The binder covers a surface of the bacterial toxin RelE that runs from the strand and helix near its N-terminus, across neighbouring strands, to its helical C-terminal stretch.

Target sequence: MLTIAEVPEYIRRAEKLLTEAERREILDYLAANPKAGDIMEGTGGVRKLRWGRQSRGKSGGVRIIYYFHSDLMPLYLLTMFAKNERANLSRAERNELAGLVDMLVAAWLDR

Starting binder, a 94-residue minibinder: DDDDDDVEISAALKLKIRFGGRLQRIADEFIKKHKNKGVKKAAKRLLRAYIPQYIFMDFRKSSEDDEELDKAFEEEIEKFKKLLRDVLRKFAKQ

Here is the predicted structure of the unmutated complex.
């Protein structure tokens, strides 16, 4: 059984950007399709999933940033942003994220 | 162009990533500086336990000011430094 952990930033953005029904749809979808998002290069496996918002038409999509390793630890929902809120990660910042992810994995799996 | 287009995230997560990197570097420098294996091991455990908690912290919930957000991250850095110093105190008593 896959556990999904919502980081507080994700919760705050989801409450702002989505209805409760849309939030549930994302959780159900990722529980069934944890690898659906594209891996962002250089991040140690952090994924981006593009999600259309039914009530917003064609301009209402969001991007969901999450990490999934395996059934041995939770899928971590890290943040969410609308298409017009994009920010870039430098190569250095991607390497920093990969380091954080490695430590998160170690906390769960290093036995 | 590949770097920018392939990695879109929020500005808030970007800041958390950058300050998370500083936590890692602070721990790494601390570990390099001390020769005692117990100190090194304790510092590594501290960092490993700290990162999951850090990921769950919400630094923006009350701030409308980017300056206040940066201050909150800096305060967290100082708390982590104190935890590292506490590791040394434990081994100094032995």
């Amino acid at each position: 059984m896959l556990t999904i952990a919502e980081v507080p930033e994700y919760i705050r953005r989801a409450e702002k950007l989505l209805t409760e029904a849309e939030r549930r749809e994302i959780l159900d979808y990722l529980a069934a399709n944890p690898k659906a998002g594209d891996i962002m290069e250089g991040t140690g496996g952090v994924r981006k999933l593009r999600w259309g918002r039914q009530s917003r038409g064609k301009s209402g999509g969001v991007r969901i940033i999450y990490y999934f390793h395996s059934d041995l630890m939770p899928l971590y929902l890290l943040t969410m942003f609308a298409k017009n809120e994009r920010a870039n990660l430098s190569r250095a910042e991607r390497n920093e994220l990969a380091g954080l992810v490695d430590m998160l994995v170690a906390a769960w799996l290093d036995r | 162009d590949d770097d920018d287009d392939d990695v879109e995230i929020s500005a808030a997560l970007k800041l958390k990533i950058r300050f998370g990197g500083r936590l890692q570097r602070i721990a790494d420098e601390f570990i390099k500086k001390h020769k005692n294996k117990g100190v090194k091991k304790a510092a590594k455990r501290l960092l490993r336990a700290y990162i999951p908690q850090y990921i769950f912290m919400d630094f923006r919930k009350s701030s409308e000011d980017d300056e206040e957000l940066d201050k909150a991250f800096e305060e967290e850095i100082e708390k982590f430094k104190k935890l590292l110093r506490d590791v040394l105190r434990k081994f100094a008593k032995q």

Every structure and outcome discussed here is computed, and none is measured. At the start, the binder's first helix lies along the target's Glu93, Glu96, Leu97 and Met103. Its second helix reaches from the target's Ala107 to Val7, and the following loop meets the target's Pro8 and Arg12. Each candidate carries mutations in the binder and is compared with the baseline, the best design up to that point.

Q: What happens with Ala11→Glu in the first helix and Phe73→Leu in the third?

A: Predicted binding is reduced, and no reliable complex emerges. Neither original residue has a steady contact with the target, so the contacts do not explain the loss. Added charge or disturbed packing within the binder could be responsible, but we cannot separate the two mutations.

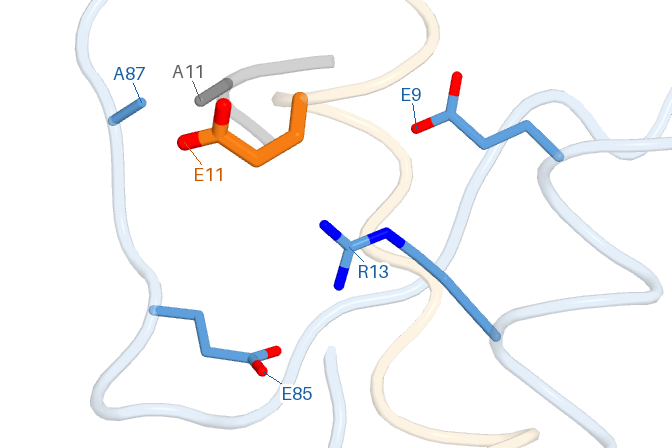
Ala11→Glu overlaid on the baseline complex near the target's Glu9, Arg13, Glu85 and Ala87, with the old side chain gray, the new one orange and target residues blue. Throughout, dashed lines are the polar contacts of just the one model drawn; the description keeps to bonds found in a majority of the models.

Q: What does Asp58→Asn do in the loop after the second helix?

A: This candidate is less likely to bind, by the model. Asp58 rests on the target's Pro8 and forms a salt bridge with its Arg12, whereas the Asn version cannot be placed with confidence. Asparagine has nearly the same shape but no charge, which suggests that the charge matters.

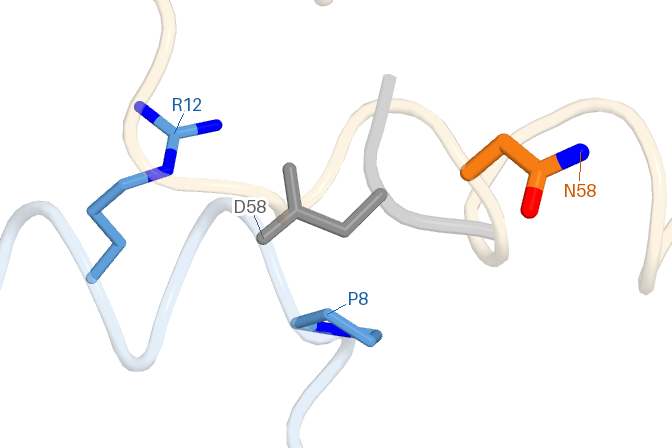
Asp58→Asn overlaid on the baseline complex, with the target's Pro8 and Arg12.

Q: How does Ile17→Gln fare in the first helix?

A: It is predicted to be deleterious, leaving the binder's position uncertain. Ile17 lies against the target's Glu96 and Leu97. A polar amide is probably a poor replacement for hydrocarbon beside that leucine.

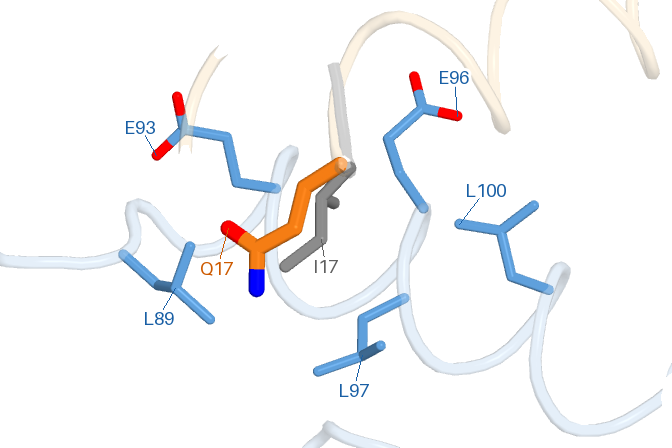
Ile17→Gln overlaid on the baseline complex, with the target's Glu96, Leu97 and Leu100.

Q: And Phe56→Gln, in the second helix?

A: The modelled interface improves greatly. Phe56 lies across the target's Ala5, Glu6, Val7 and Tyr76, while Gln56 makes a hydrogen bond to the backbone of Glu6. The binder also shifts: its Val7 meets the target's Arg86, its Ile9 engages the target's Glu93, and its Arg60 no longer crowds the like charge of the target's Arg12. A strand's backbone can offer polar partners that an amide satisfies and a ring cannot, though the repositioning may contribute as much. This candidate becomes the baseline.

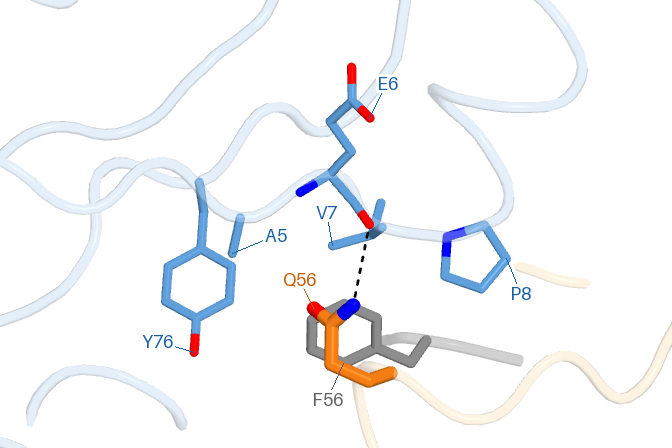
Phe56→Gln with the target's Ala5, Glu6, Val7 and Tyr76.

Q: What comes of pairing Lys14→Gln with Gly20→Ser in the first helix?

A: Predicted binding is improved. In the baseline, Lys14 leans on the target's Glu96; Gln14 instead hydrogen-bonds to its Glu93. Gly20 only grazes the target's Met103, while Ser20 settles against its Leu100. Elsewhere, the binder's Ile9 trades the target's Leu97 and a backbone hydrogen bond for Leu89, Leu13 reaches the target's Thr79, and Lys16 reaches its Glu9. The helix seems better seated, but neither mutation can take the credit alone. Both are carried forward.

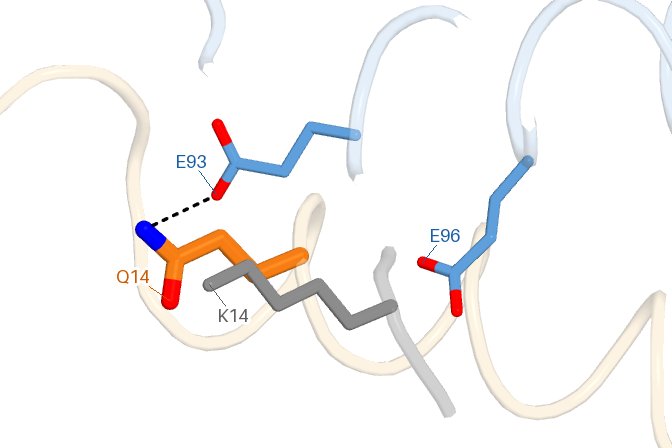
Lys14→Gln with the target's Glu93 and Glu96.

Q: What is the effect of Leu13→Phe in the same helix?

A: The modelled interface deteriorates. Leu13 touches the target's Glu9 and Thr79; Phe13 keeps Glu9 but exchanges Thr79 for Leu78. The binder's Lys16 also stops packing against Glu9, so the larger ring may disturb the fit of its neighbours.

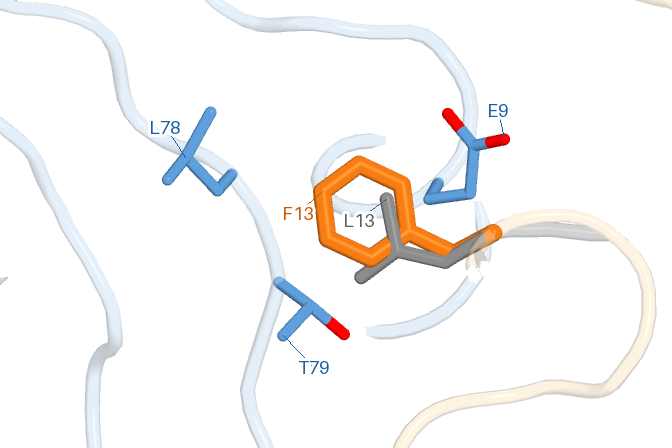
Leu13→Phe with the target's Glu9, Leu78 and Thr79.

Q: Suppose the second helix receives both Ile51→Leu and Ile55→Val?

A: The pair is predicted to be deleterious. Leu51 retains the contacts of Ile51 with the target's Met103 and Leu104. Val55 still reaches the target's Tyr76 and Leu104 but loses its Val7, and a new contact between the binder's Pro52 and the target's Trp108 does not compensate. The shorter side chain at 55 is a plausible cause, although it is not tested alone.

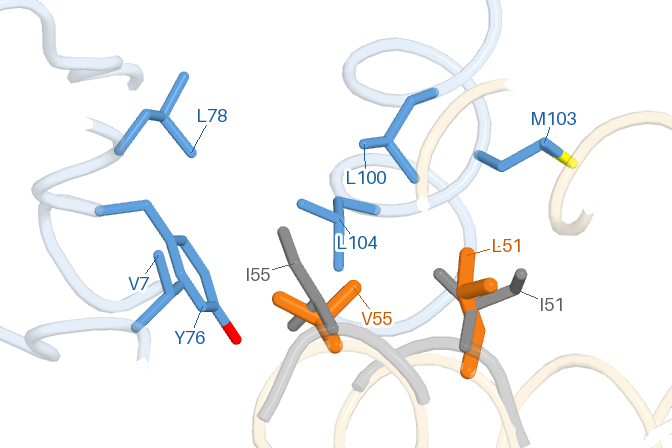
Ile51→Leu and Ile55→Val with the target's Val7, Tyr76, Met103 and Leu104.

Q: What about Ser10→Thr, just before the first helix?

A: Predicted binding is essentially unchanged, and the baseline stays. Ser10 only brushes the target's Glu9, and Thr10 has no lasting partner. Little seems to depend on that contact.

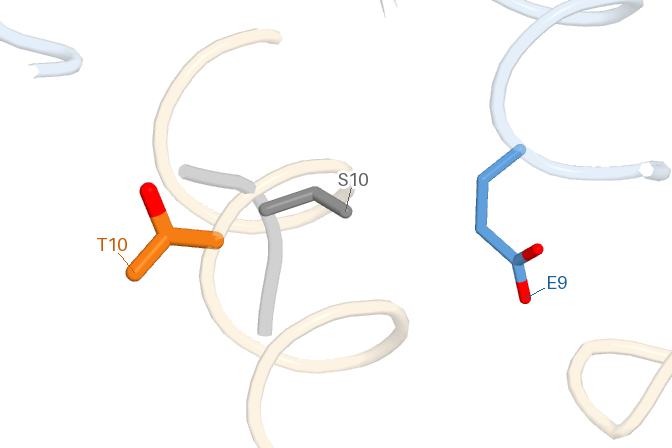
Ser10→Thr with the target's Glu9.

Q: How does the model respond to Arg48→Ala in the second helix?

A: The mutation is predicted to be neutral and is not kept. Arg48 lies against the target's Ala106 and Ala107, and Ala48 retains only Ala107. Meanwhile, the binder's Asp4 picks up the target's Lys48 and Arg50, and its Val7 meets the target's Ile65. Either the long side chain adds little, or those gains offset its removal.

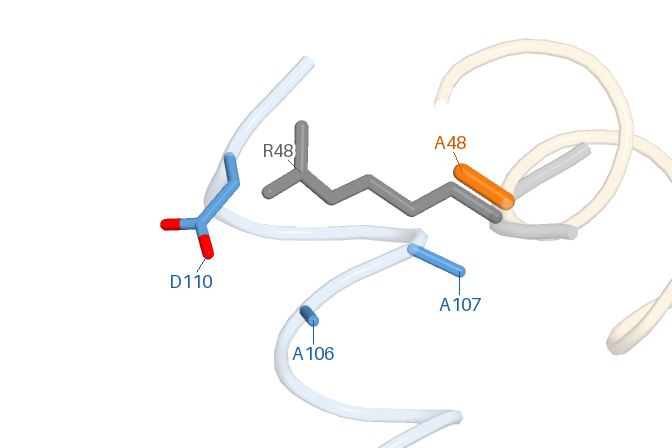
Arg48→Ala with the target's Ala106, Ala107 and Asp110.

Q: What follows from Asp58→Ser?

A: Predicted binding is sharply reduced, with no dependable arrangement of the two chains. Serine is small and polar, but cannot reproduce the aspartate's salt bridge to the target's Arg12. As with asparagine, polarity alone appears insufficient.

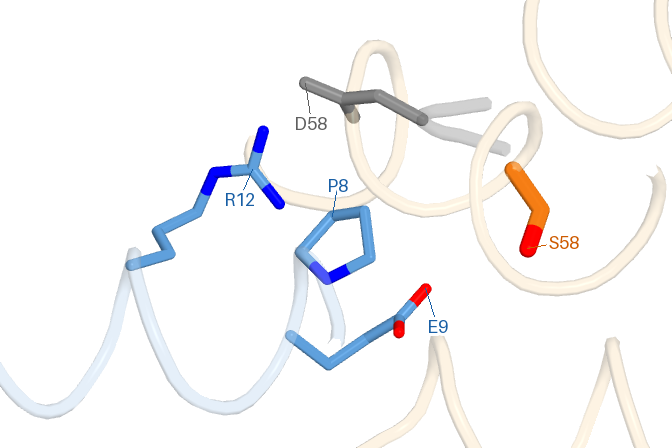
Asp58→Ser overlaid on the baseline complex, with the target's Pro8, Glu9 and Arg12.

Q: What does Pro52→Ala do within the second helix?

A: This candidate is far less likely to bind, by the model, which cannot dock it convincingly. Pro52 sits against the target's Ala107. Alanine usually suits a helix, but here the proline ring may supply both a close fit and a local backbone shape that positions its neighbours.

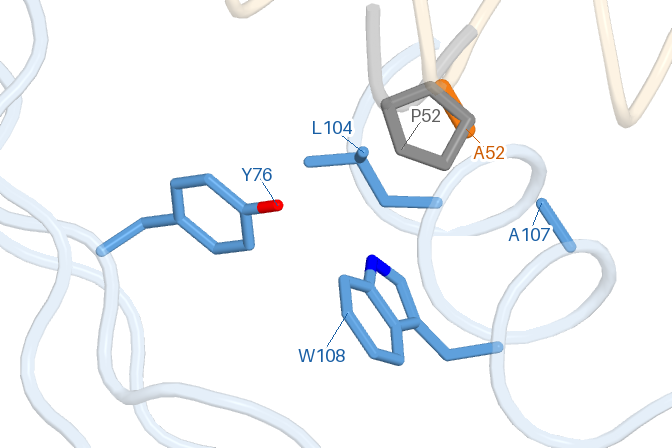
Pro52→Ala with the target's Tyr76, Leu104, Ala107 and Trp108.

Q: And if the loop carries Asp58→Arg?

A: The mutation is predicted to be strongly deleterious, and no trustworthy complex forms. Where aspartate pairs with the target's Arg12, arginine would bring a like charge. All three replacements remove the negative charge and all fare worse, pointing to the salt bridge as an anchor.

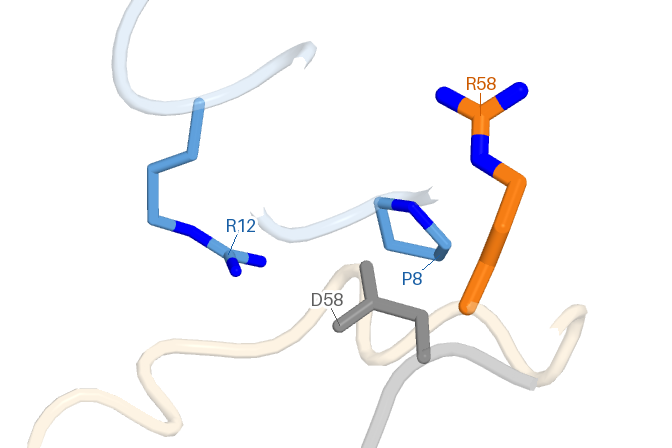
Asp58→Arg overlaid on the baseline complex, with the target's Pro8 and Arg12.

Q: How do Asp5→Tyr, in the N-terminal tail, and Pro52→Val fare together?

A: The modelled interface deteriorates markedly. Asp5 skims the target's Arg86, and Tyr5 makes only glancing contact with its Lys48, Arg63 and Lys83. Val52 meets the target's Trp108 in place of Ala107. The binder's Arg48 gains a hydrogen bond to the backbone of the target's Arg111, while its Lys16 stops packing on the target's Glu9. Losing proline could be enough, given the alanine result, but removing an acid near basic target residues may also cost something.

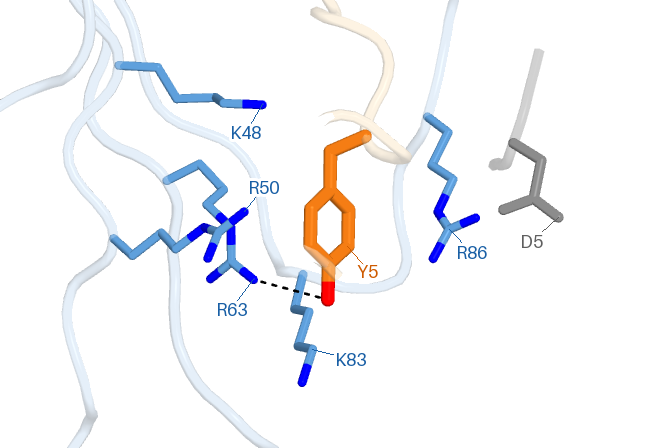
Asp5→Tyr, with the baseline binder overlaid on the candidate's complex, near the target's Lys48, Arg63, Lys83 and Arg86.

Q: What happens with Ile51→Val alone?

A: Predicted binding stays about level, so isoleucine remains. Both residues contact the target's Met103 and Leu104. This hydrophobic patch apparently tolerates a slightly smaller branched side chain.

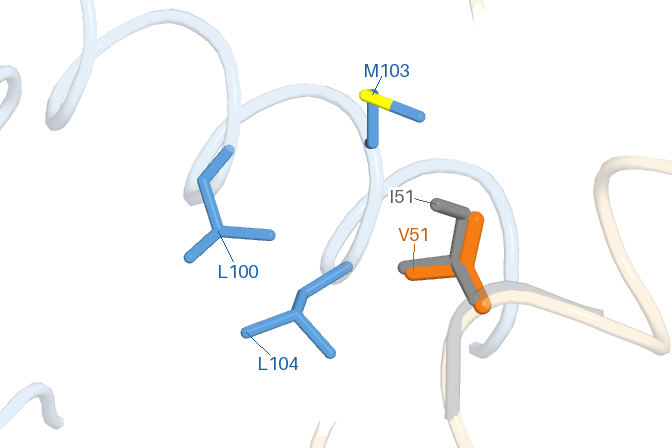
Ile51→Val with the target's Leu100, Met103 and Leu104.

Q: What of Val7→Leu in the tail, combined with Lys16→Glu in the first helix?

A: By the model, the candidate is much less likely to bind, and its placement is unresolved. Val7 has only a faint contact with the target's Arg86, whereas Lys16 forms a salt bridge with its Glu9. Setting one glutamate against another is the more obvious suspect, but the leucine may contribute too.

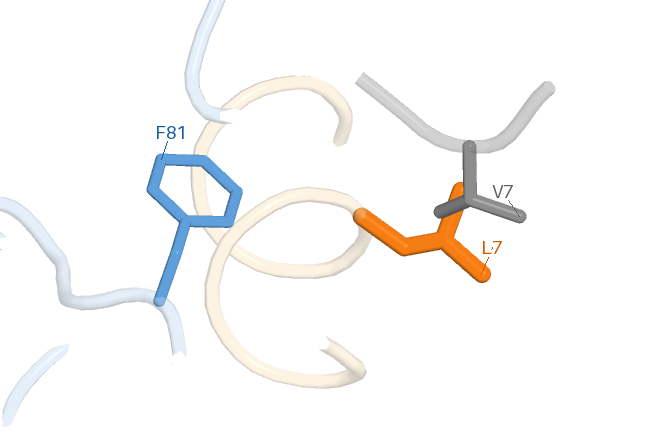
Val7→Leu overlaid on the baseline complex, with the target's Phe81.

Q: What results from Arg48→Met together with Pro52→Trp?

A: Predicted binding is greatly reduced, and the model settles on no credible complex. The original residues lie against the target's Ala107, with Arg48 also reaching its Ala106. Since position 48 tolerates alanine and every candidate lacking Pro52 does badly, the bulky tryptophan is the likelier cause, though this pair cannot prove it.

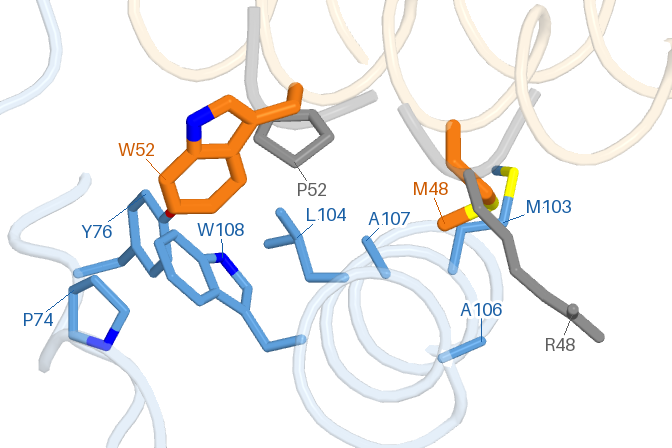
Arg48→Met and Pro52→Trp overlaid on the baseline complex, with the target's Leu104, Ala106, Ala107 and Trp108.

Q: How does Arg48→Lys compare?

A: It is predicted to be neutral, and the baseline stands. Lysine keeps the positive charge and the contact with the target's Ala107, but gives up its Ala106. Alanine does about as well, so neither length nor charge seems essential here.

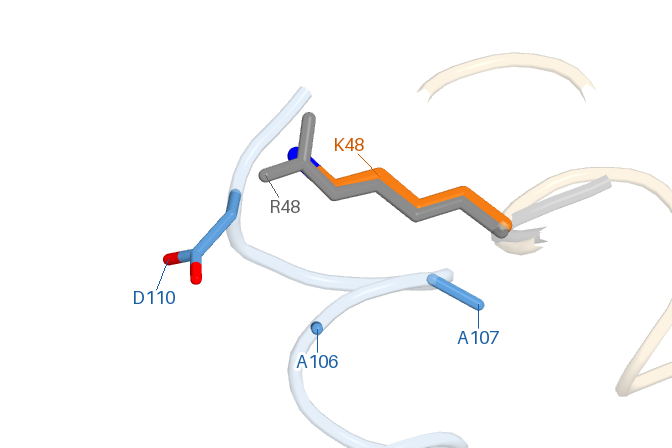
Arg48→Lys with the target's Ala106, Ala107 and Asp110.

Q: What does Glu8→Ser do in the tail?

A: The modelled interface improves. Glu8 sits near the like charge of the target's Glu93, whereas Ser8 tucks against its Phe81 and Glu85. The binder's Asp5 gains a backbone hydrogen bond to the target's Arg94, and its Val7 meets the target's Ile65. A small neutral residue probably relieves repulsion and lets the tail lie closer. This candidate is the new baseline.

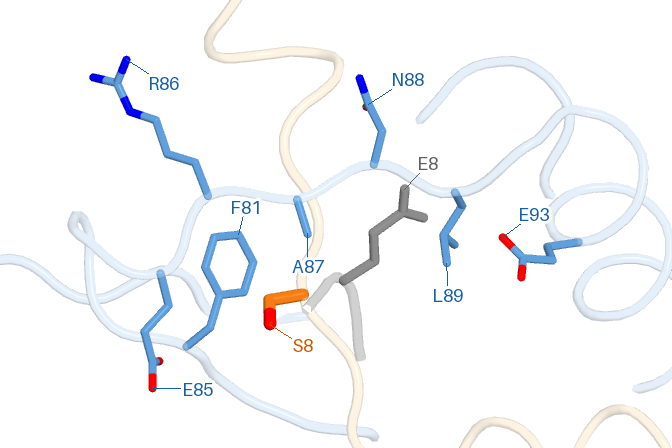
Glu8→Ser with the target's Phe81, Glu85 and Glu93.

Q: What is the outcome of Ile55→Trp in the second helix?

A: Predicted binding falls steeply, and the binder has no well-defined position. Ile55 fits among the target's Val7, Tyr76 and Leu104, where an indole ring is probably too large. Together with the earlier candidate containing Val55, this suggests a site that is particular about size.

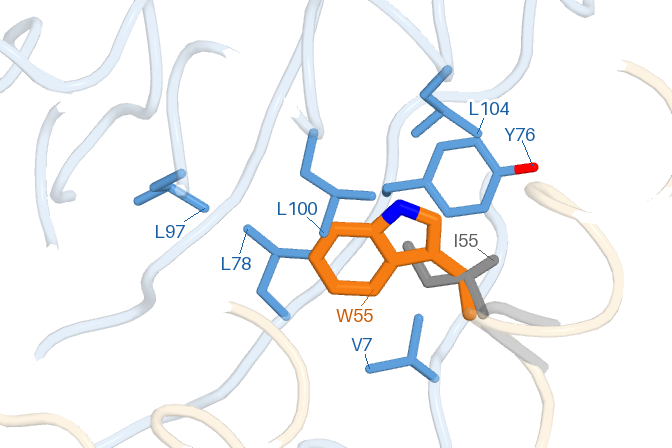
Ile55→Trp overlaid on the baseline complex, with the target's Val7, Tyr76 and Leu104.

The best design overall carries Glu8→Ser, Lys14→Gln, Gly20→Ser and Phe56→Gln. By the model it is far more likely to bind than the starting design, and its interface is predicted with confidence.

Final binder: DDDDDDVSISAALQLKIRFSGRLQRIADEFIKKHKNKGVKKAAKRLLRAYIPQYIQMDFRKSSEDDEELDKAFEEEIEKFKKLLRDVLRKFAKQ

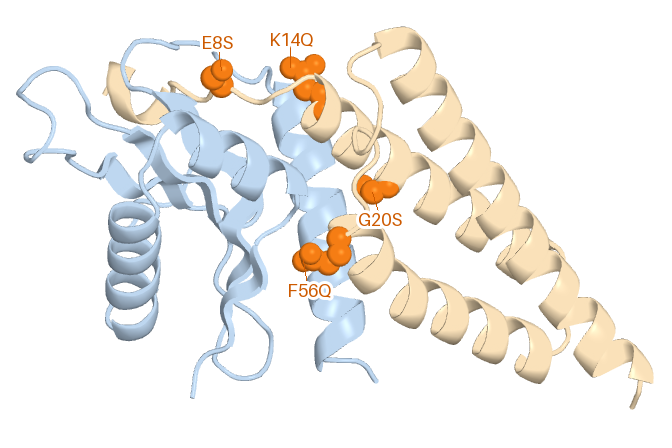
The whole final complex, with the target pale blue, the binder pale orange and the side chains that differ from the start as orange spheres.

What, then, does this target want from a binder? The predictions favor medium-sized aliphatic side chains at binder positions 13, 17, 51 and 55: leucine by the target's Thr79, isoleucine on its Leu97, isoleucine or valine on its Met103 and Leu104, and isoleucine between its Val7, Tyr76 and Leu104. They favor proline at 52 against the target's Ala107, aspartate at 58 opposite its Arg12 and, less certainly, lysine at 16 opposite its Glu9.

Neutral polar residues are favored at binder position 56, beside the target's first strand, at 8, and at 14 and 20 as a pair. In the final model the tail also takes part, with the binder's Val7 nestled among the target's Met40, Ile65, Phe81 and Leu89. Binder positions 10 and 48 show some freedom. The predictions argue against aromatic rings at 13, 55 and 56, an amide at 17, replacing Pro52 or Asp58, and placing a charge beside a like charge on the target.